An antibody aimed at this site on a Eubacteriaceae glutaredoxin has a mixed chemical problem to solve. Exposed aromatic rings need covering, yet they share the surface with an arginine and acidic side chains, so a charge that suits one neighbor can repel the next.

The target sequence: MKVQKAELYTWPTCPYCKRAKGLLDQLQIPYTDHDIWGQDDQKQALIEKTGQTTVPYVFLNDKFVGGCDDLFTLYESEGLE

The starting antibody Fv: VH: QVQLQESGPGLVKPSETLSLTCTVSGFSVRSYAVHWVRQAPGKGLEWLGVIDPMGTTEYNTPFTSRLTISVDTSKNQFSLKLSSVTAADTAVYYCAREKEESFDHWGQGTLVTVSS VL: EIVLTQSPDFQSVTPKEKVTITCRASQSVGKFLHWYQQKPDQSPKLLIKHASELQSGIPSRFSGSGSGTDFTLTINSLEAEDAATYYCQQGVSDPLTFGQGTKLEIK

Predicted structure:
């Protein structure tokens, strides 16, 4: 999968957020990291949009991929570049 | 089906290194993190550390100088080494798979006794 | 580190009763709070993830609620097989931590 745009919505201390960003860093894929800790309105909007209640929220090419596990599963099955 | 199984010697002498293996099947070690958790006899659960799919580790603070967690992806095996053990390290040791931020599958556990 | 305090430590209960176990976190864990059941001489078993999501294969008499710092595990009609120790666990911050456990015993 070619990644033209990557956006993550994260919490600073979240191990799963650090892990997702670590993968993108290793692959040298640029991303925007949106720190949403304490941002209740943004989190509620993300929950309503995606159905996911946990961070990270991962978007590649404006499409919701899921969380950390989903990103790694996608990488293993399709690759990311 | 997901399976994890711990193995290693049941008895370790004080000051030596405790060495355990966790053999896994039914999931990709490249997609899921594996944690180690222990339980002293009659006590609660204590998180030891994690190794993630990139091989990055995090250890619980009391163990940072003594604990090494590693993975051999070609063998589907995780390893735990705890150096300089004492009787306080006597416990059942578990490996567990992390999925969706929780531990959805655990090994059966292996008892390690530290005794002179 | 985040301390999880369960209540009660021990409870002796009668079959068919509703049982409530609480877990309080020393700081917010959001929804990253999970519940495990451990029967004697067995490994822990995941019951509930993300505060309230029932794990596949777990009976519907188990439920969880809460967000932030205060969480509850409920067993709506206790069965004899539910005699076990229950642990909450936070997944929001390293080091990951467990509550001290709540032991349920059947009268």
């Amino acid at each position: 999968m070619k990644v033209q745009k990557a956006e993550l919505y994260t919490w600073p201390t979240c191990p799963y957020c650090k892990r997702a960003k670590g993968l993108l860093d290793q692959l040298q894929i640029p991303y925007t990291d949106h720190d949403i800790w304490g941002q209740d309105d943004q989190k509620q909007a993300l929950i309503e949009k995606t159905g996911q209640t946990t961070v990270p929220y991962v978007f590649l090419n404006d499409k919701f991929v899921g969380g950390c596990d989903d990103l790694f599963t996608l990488y293993e099955s399709e690759g990311l570049e | 089906q997901v399976q994890l199984q711990e193995s290693g010697p049941g008895l370790v002498k004080p000051s030596e290194t405790l060495s355990l293996t966790c053999t896994v099947s039914g999931f990709s070690v490249r997609s899921y993190a594996v944690h180690w958790v222990r339980q002293a006899p009659g006590k609660g659960l204590e998180w030891l550390g994690v190794i993630d799919p990139m091989g990055t580790t995090e250890y619980n603070t009391p163990f940072t100088s003594r604990l090494t967690i590693s993975v051999d992806t070609s063998k589907n095996q995780f390893s735990l080494k705890l150096s300089s053990v004492t009787a306080a390290d006597t416990a059942v040791y578990y490996c567990a798979r992390e999925k969706e931020e929780s531990f959805d599958h655990w090994g059966q556990g292996t008892l390690v006794t530290v005794s002179s | 580190e985040i301390v999880l305090t369960q209540s009660p430590d021990f409870q002796s209960v009668t079959p068919k009763e509703k049982v409530t176990i609480t877990c309080r976190a020393s700081q917010s864990v959001g929804k990253f709070l999970h519940w495990y059941q451990q029967k004697p001489d067995q490994s822990p078993k995941l019951l509930i993830k993300h505060a309230s999501e029932l794990q596949s294969g777990i009976p519907s008499r188990f439920s969880g609620s809460g967000s932030g710092t205060d969480f509850t595990l409920t067993i709506n009609s206790l069965e004899a097989e539910d005699a076990a120790t229950y642990y909450c666990q936070q997944g929001v911050s390293d080091p990951l931590t467990f509550g001290q456990g709540t032991k349920l015993e059947i009268k």

Residues are numbered sequentially along each chain, without an antibody numbering scheme. All structures and effects described here are a model's predictions, unverified by experiment. Each round compares a variant with the parent sequence, the best design so far, and replacements carry forward only if they improve on it.

## Round 1: light G30W

Light Gly30, in CDR-L1, only grazes target Trp11. With G30W, predicted affinity is greatly diminished versus the parent sequence.

The model cannot place the variant reliably. An indole may be too large here, or the loop may depend on glycine's backbone freedom.

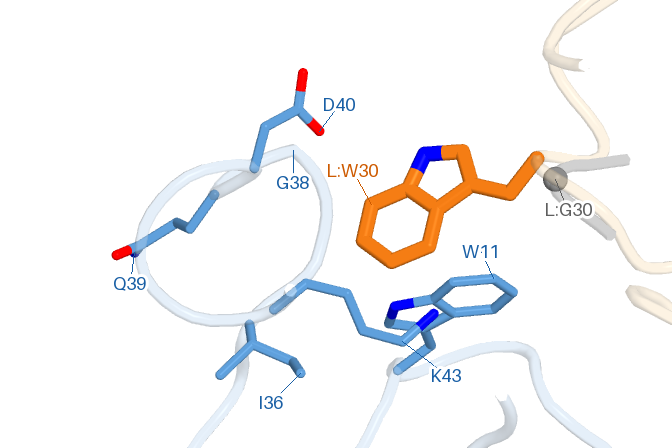
Light G30W near target Trp11, with the old side chain gray, the new one orange and target residues blue. Dashes in these pictures mark polar contacts in a single prediction; the discussion ignores those that don't recur across predictions.

## Round 2: heavy E98D

Heavy Glu98, in CDR-H3, rests against target Tyr16 and forms a salt bridge with Arg19, while lying near the like-charged Asp69. The model says E98D greatly weakens the interface.

No dependable binding geometry emerges. Aspartate keeps the charge but is one methylene shorter, a reach that may fit poorly in this parent sequence.

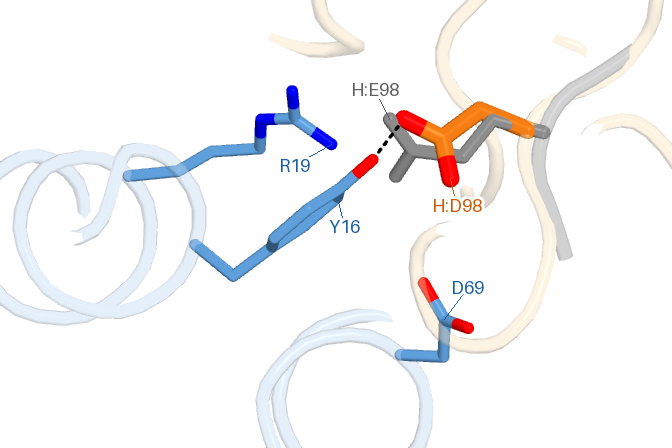
Heavy E98D with target Tyr16, Arg19 and Asp69.

## Round 3: light S93F and D94G

Light Ser93 and Asp94, in CDR-L3, both brush target Pro15. For binding, S93F with D94G is predicted to be detrimental.

The new contacts are uncertain. Added bulk, a lost charge or a looser backbone could each contribute, and the replacements cannot be judged separately.

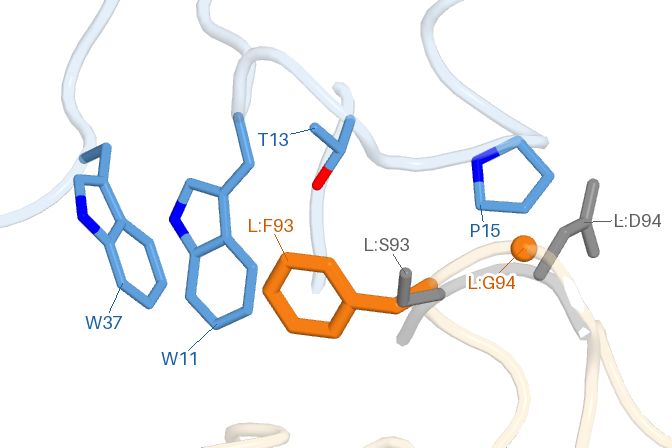
Light S93F and D94G with target Trp11, Thr13, Pro15 and Trp37.

## Round 4: heavy E101Y

Heavy Glu101, in CDR-H3, lies against target Tyr16. With E101Y, predicted affinity is diminished.

Pairing aromatic rings can be favorable, but the model finds no convincing arrangement here. A rigid ring may be unable to follow the path of a flexible glutamate.

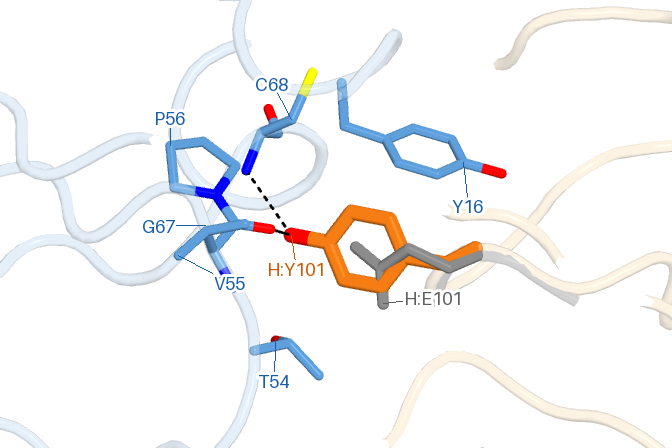
Heavy E101Y with target Tyr16, Thr54 and Val55.

## Round 5: heavy P53L and light F32W

Heavy Pro53, in CDR-H2, meets target Phe72, while light Phe32, in CDR-L1, nestles among target Trp11, Tyr16, Thr54 and Val55. The model says P53L with F32W severely weakens the interface.

The complex is too uncertain to inspect. Leucine could relax a loop that proline holds in shape, or tryptophan could overfill the phenylalanine's niche.

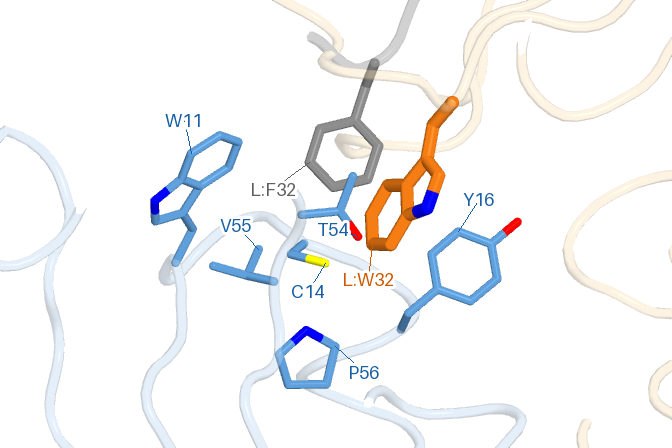
Light F32W among target Trp11, Tyr16, Thr54 and Val55.

## Round 6: heavy M54I

Heavy Met54, in CDR-H2, covers a helical patch formed by target Gly22, Leu23 and Phe72. For binding, M54I is predicted to be detrimental.

Isoleucine keeps those contacts and adds target Gln26, and heavy Glu101 gains a backbone hydrogen bond to target Tyr16. However, heavy Asp52 loses its salt bridge to target Arg19, which may outweigh the gains in this background.

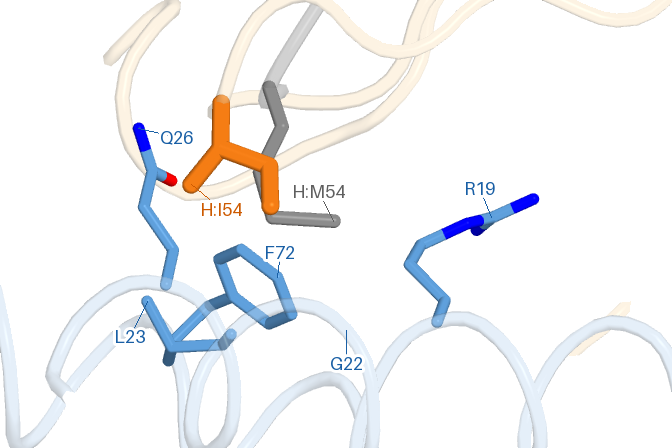
Heavy M54I with target Gly22, Leu23, Gln26 and Phe72.

## Round 7: heavy P53Y and K99H

Heavy Pro53 sits against target Phe72, and heavy Lys99, in CDR-H3, just reaches target Asp69. With P53Y and K99H, predicted affinity falls far below that of the parent sequence.

The antibody has no reliable placement. Tyrosine may disturb the compact proline turn, while histidine largely gives up a positive charge near an acid. Either could be responsible.

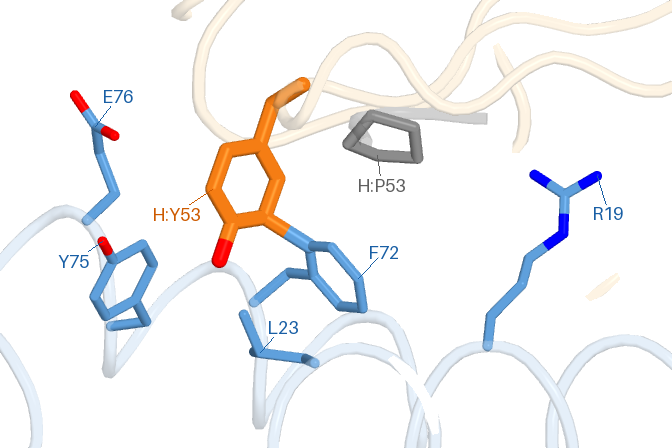
Heavy P53Y with target Leu23, Phe72 and Tyr75.

## Round 8: heavy E101T

This replacement puts threonine where heavy Glu101 leans on target Tyr16. The model says E101T weakens the interface sharply.

No trustworthy contacts can be read. Since tyrosine also loses ground here, the position may need glutamate's combination of reach, flexibility and charge.

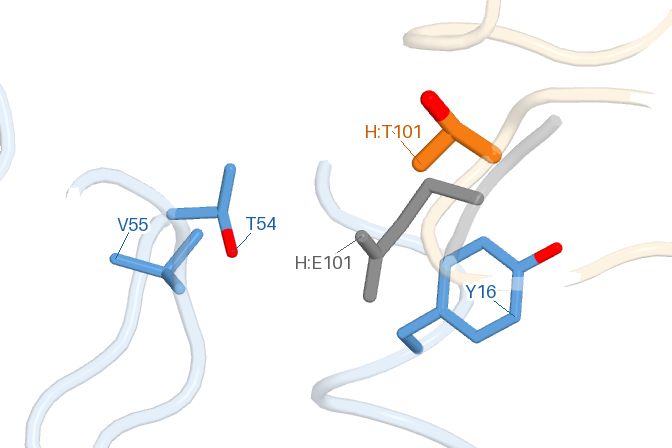
Heavy E101T with target Tyr16, Thr54 and Val55.

## Round 9: heavy Y32W and light G91K

Heavy Tyr32, in CDR-H1, lies against target Asp69, and light Gly91, in CDR-L3, makes a backbone hydrogen bond to target Tyr16. For binding, Y32W with G91K is predicted to be highly detrimental.

The model does not settle on a complex. Tryptophan may crowd its neighbors, or lysine may bring a long, positive side chain too near target Arg19.

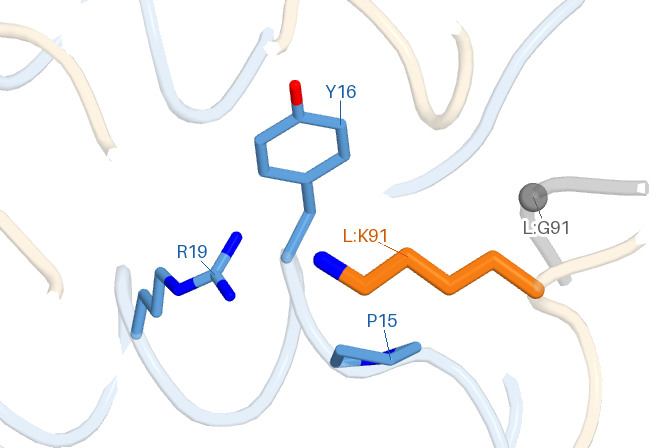
Light G91K with target Pro15, Tyr16 and Arg19.

## Round 10: heavy D52P

Heavy Asp52, in CDR-H2, presses against target Arg19 and forms a salt bridge with it. With D52P, predicted affinity is greatly diminished.

The bound arrangement is unresolved. Proline removes the charge and constrains the backbone right beside heavy Pro53, so it probably alters the loop as well as the contact.

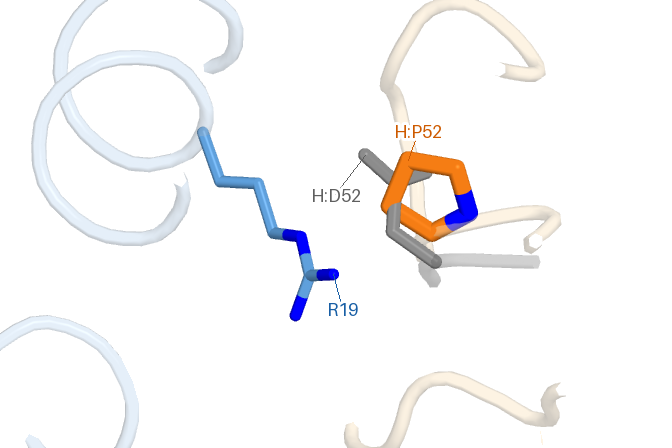
Heavy D52P beside target Arg19.

## Round 11: light G91T

Light Gly91 has only its backbone with which to hydrogen-bond to target Tyr16. The model says G91T strengthens the interface.

Threonine preserves the backbone bond and adds a side-chain hydrogen bond to the same tyrosine. A small polar group seems to use the available space without crowding it. G91T joins the parent sequence.

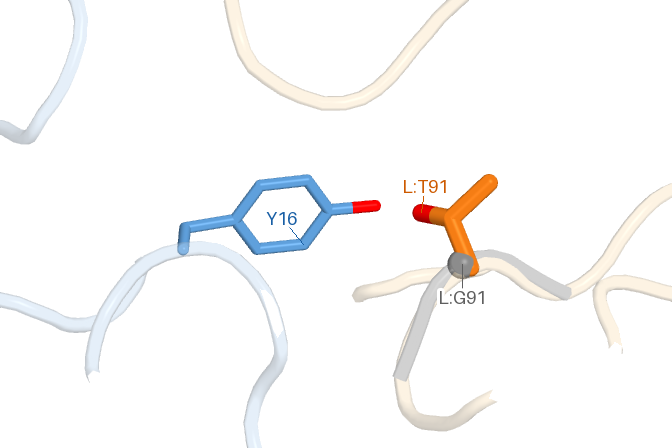
Light G91T beside target Tyr16.

## Round 12: heavy R30Y and S31D

In CDR-H1, heavy Arg30 skims target Phe72 and Glu76, while heavy Ser31 touches target Thr73 and hydrogen-bonds to Glu76. For binding, R30Y with S31D is predicted to be strongly detrimental.

There is no credible pose, but electrostatics offers a possible reason: the pair removes a positive charge and adds a negative one beside a target acid.

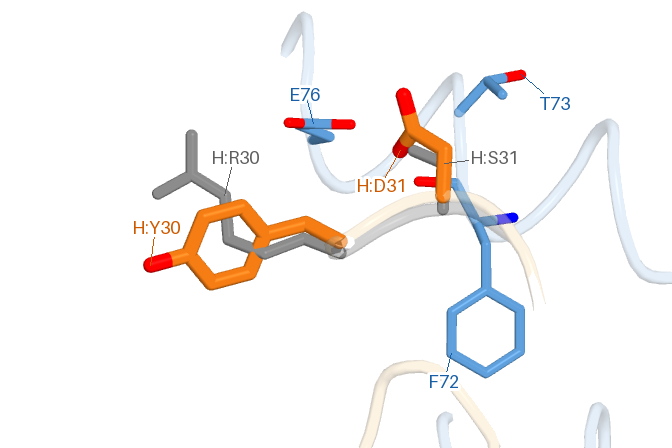
Heavy R30Y and S31D, overlaid on the parent's pose, with target Phe72, Thr73 and Glu76.

## Round 13: heavy E98D

With light Thr91 now present, heavy Glu98 still contacts target Tyr16, pairs with Arg19 and sits near Asp69. With E98D, predicted affinity is greatly improved over the parent sequence.

Aspartate keeps the packing and salt bridge, hydrogen-bonds to target Tyr16 and no longer lies close to Asp69. Light Phe32 also gains contact with target Cys14. In exchange, heavy Asp52 loses its salt bridge and light Thr91 its hydrogen bonds to the target.

Reduced repulsion plausibly helps, but only in the right setting. The same replacement fared badly in round 2, and light G91T is the sole difference, a dependence the contacts do not explain. E98D is carried forward.

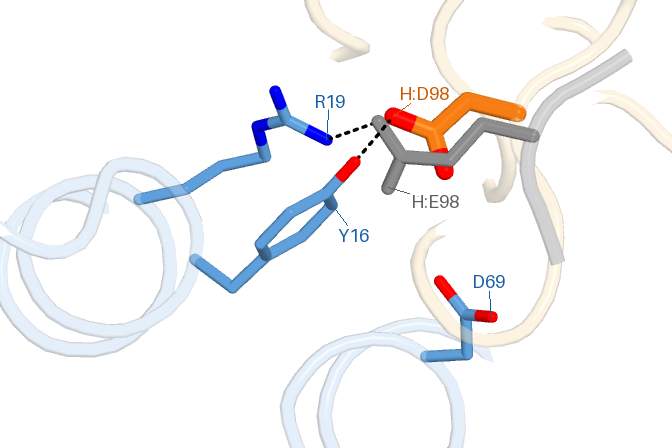
Heavy E98D among target Tyr16, Arg19 and Asp69.

## Round 14: light H50N

Light His50, in CDR-L2, rests on target Thr54. The model says H50N greatly weakens the interface.

Asparagine hardly reaches that threonine, and heavy Tyr32 loses contact with target Thr73. The histidine ring probably supplies a packing surface that the smaller amide cannot match.

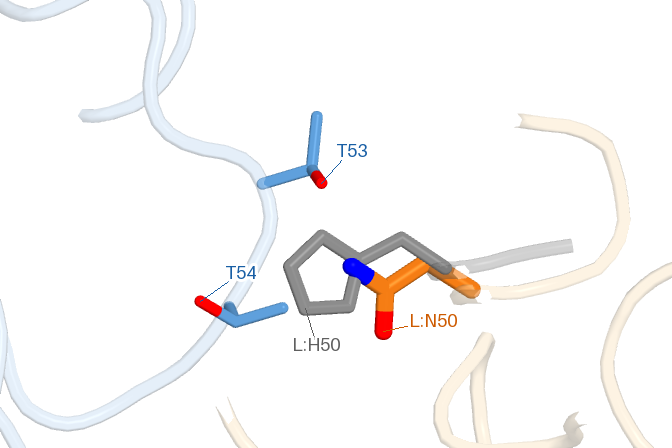
Light H50N with target Thr53 and Thr54.

## Round 15: heavy A33I and M54I

Heavy Ala33, in CDR-H1, lightly touches target Arg19, and heavy Met54 now spans target Arg19, Gly22, Leu23, Gln26 and Phe72. For binding, A33I with M54I is predicted to be very detrimental.

Heavy Ile33 presses on the arginine, but heavy Ile54 retains only target Leu23 and Gln26. Heavy Tyr32 and Asp52 also lose their packing. Extra bulk at heavy position 33 may wedge the surfaces apart, though that replacement is not tested alone.

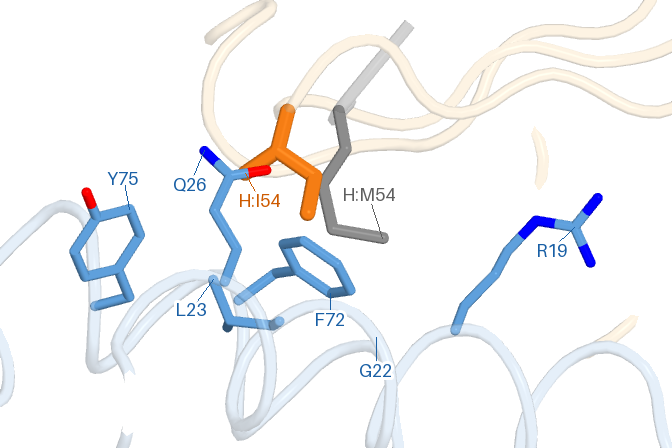
Heavy M54I with target Arg19, Leu23, Gln26 and Phe72.

## Round 16: light T91L

In the current parent sequence, light Thr91 makes only glancing contact with target Pro15 and Tyr16. With T91L, predicted affinity drops steeply.

The model offers no secure placement. Leucine is larger and lacks a hydroxyl, which suggests that even this light contact has strict limits on size or polarity.

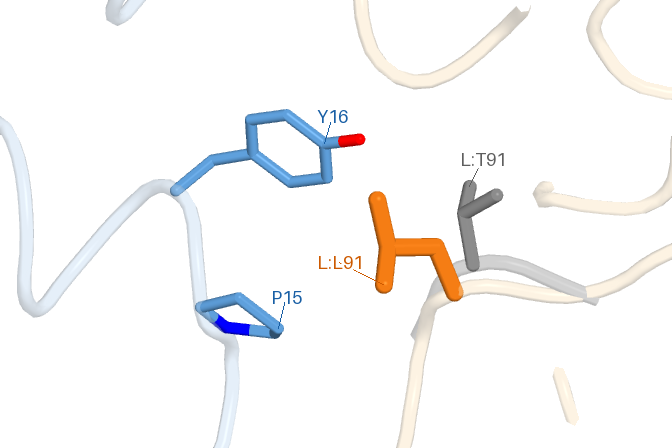
Light T91L, overlaid on the parent's pose, with target Pro15 and Tyr16.

## Round 17: heavy M54I and light V92A

Heavy Met54 covers the patch around target Leu23 and Phe72, while light Val92, in CDR-L3, sits against target Trp11. The model says M54I with V92A strengthens the interface.

Heavy Ile54 contacts target Gly22, Leu23, Gln26 and Phe72, giving up Arg19. Light Ala92 skims target Trp11, Thr13, Cys14 and Pro15, and light Thr91 now settles against target Tyr16. Heavy Tyr32 loses target Thr73.

The smaller alanine may let CDR-L3 sit closer, but neither replacement is isolated in this background, so the credit belongs to the pair. Both are kept.

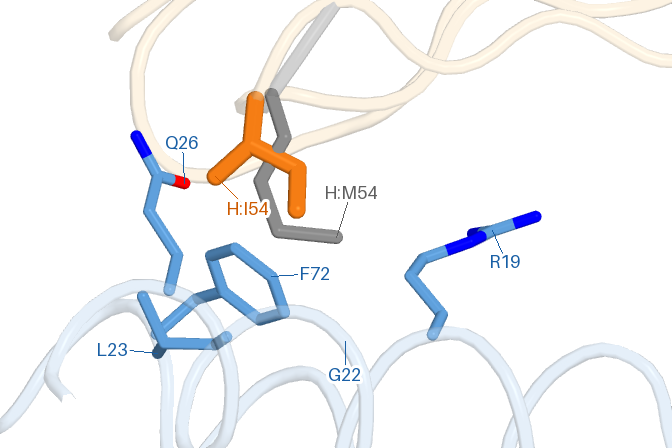
Heavy M54I among target Gly22, Leu23, Gln26 and Phe72.

## Round 18: light F32M

Light Phe32 fills the space among target Trp11, Cys14, Tyr16, Thr54 and Val55. For binding, F32M is predicted to be detrimental.

Methionine keeps target Trp11, Tyr16 and Thr54 but loses Cys14 and Val55. A slender hydrophobic chain apparently fills this niche less fully than a flat ring, so phenylalanine stays.

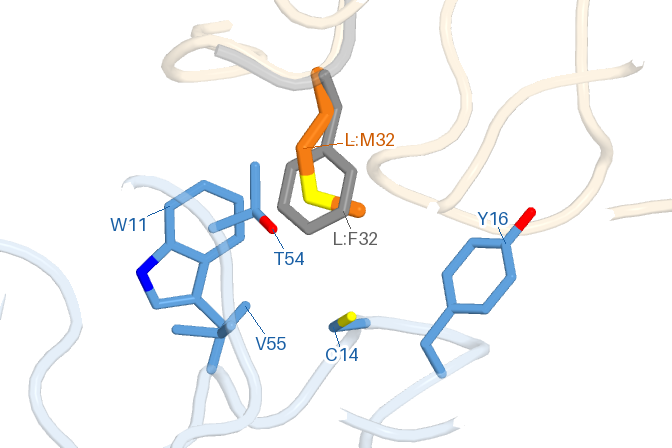
Light F32M with target Trp11, Cys14, Tyr16, Thr54 and Val55.

## What the predictions favor

The best design of the series carries heavy M54I and E98D with light G91T and V92A. It is predicted to bind far better than the start, and its interface is modelled with confidence.

Its sequence: VH: QVQLQESGPGLVKPSETLSLTCTVSGFSVRSYAVHWVRQAPGKGLEWLGVIDPIGTTEYNTPFTSRLTISVDTSKNQFSLKLSSVTAADTAVYYCARDKEESFDHWGQGTLVTVSS VL: EIVLTQSPDFQSVTPKEKVTITCRASQSVGKFLHWYQQKPDQSPKLLIKHASELQSGIPSRFSGSGSGTDFTLTINSLEAEDAATYYCQQTASDPLTFGQGTKLEIK

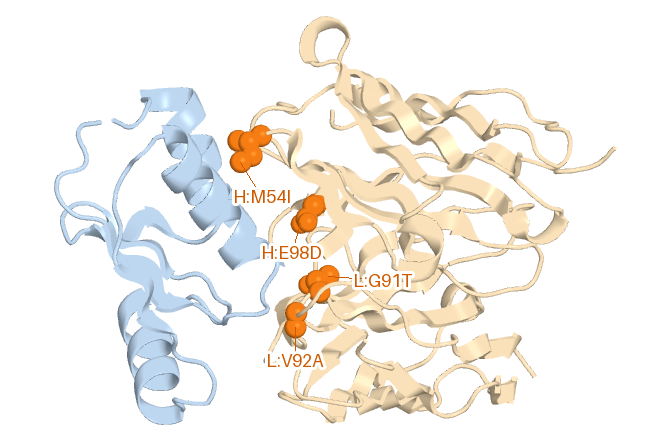
The final complex, with the target pale blue, the binder pale orange and side chains that differ from the start as orange spheres.

At the center, the predictions favor a short acid at heavy position 98, engaging target Tyr16 and Arg19 while keeping clear of Asp69. That preference appears with a small, polar threonine at light position 91 and reverses with glycine there. Heavy Asp52 flanks the arginine, and the long heavy Glu101 lies along target Tyr16 and hydrogen-bonds to Thr54.

On the light side, rings are favored: Phe32 in the niche beside target Trp11, and His50 against target Thr54. On the heavy side, Pro53 and Ile54 give compact hydrophobic cover to target Phe72 and its surroundings, with isoleucine favored only alongside light Ala92. Heavy Tyr32 and the backbone of heavy Glu100 meet target Asp69, while heavy Ser28 and Ser31 offer small hydrogen-bonding groups to target Glu76.

The predictions disfavor tryptophan at light position 30, long side chains at light position 91 and proline at heavy position 52. Paired replacements also caution, less directly, against enlarging the contact aromatics, adding bulk at heavy positions 33 and 53, or placing negative charge near target Glu76. Above all, they favor modestly sized side chains that fit together, since the same replacement can help or hurt depending on its neighbors.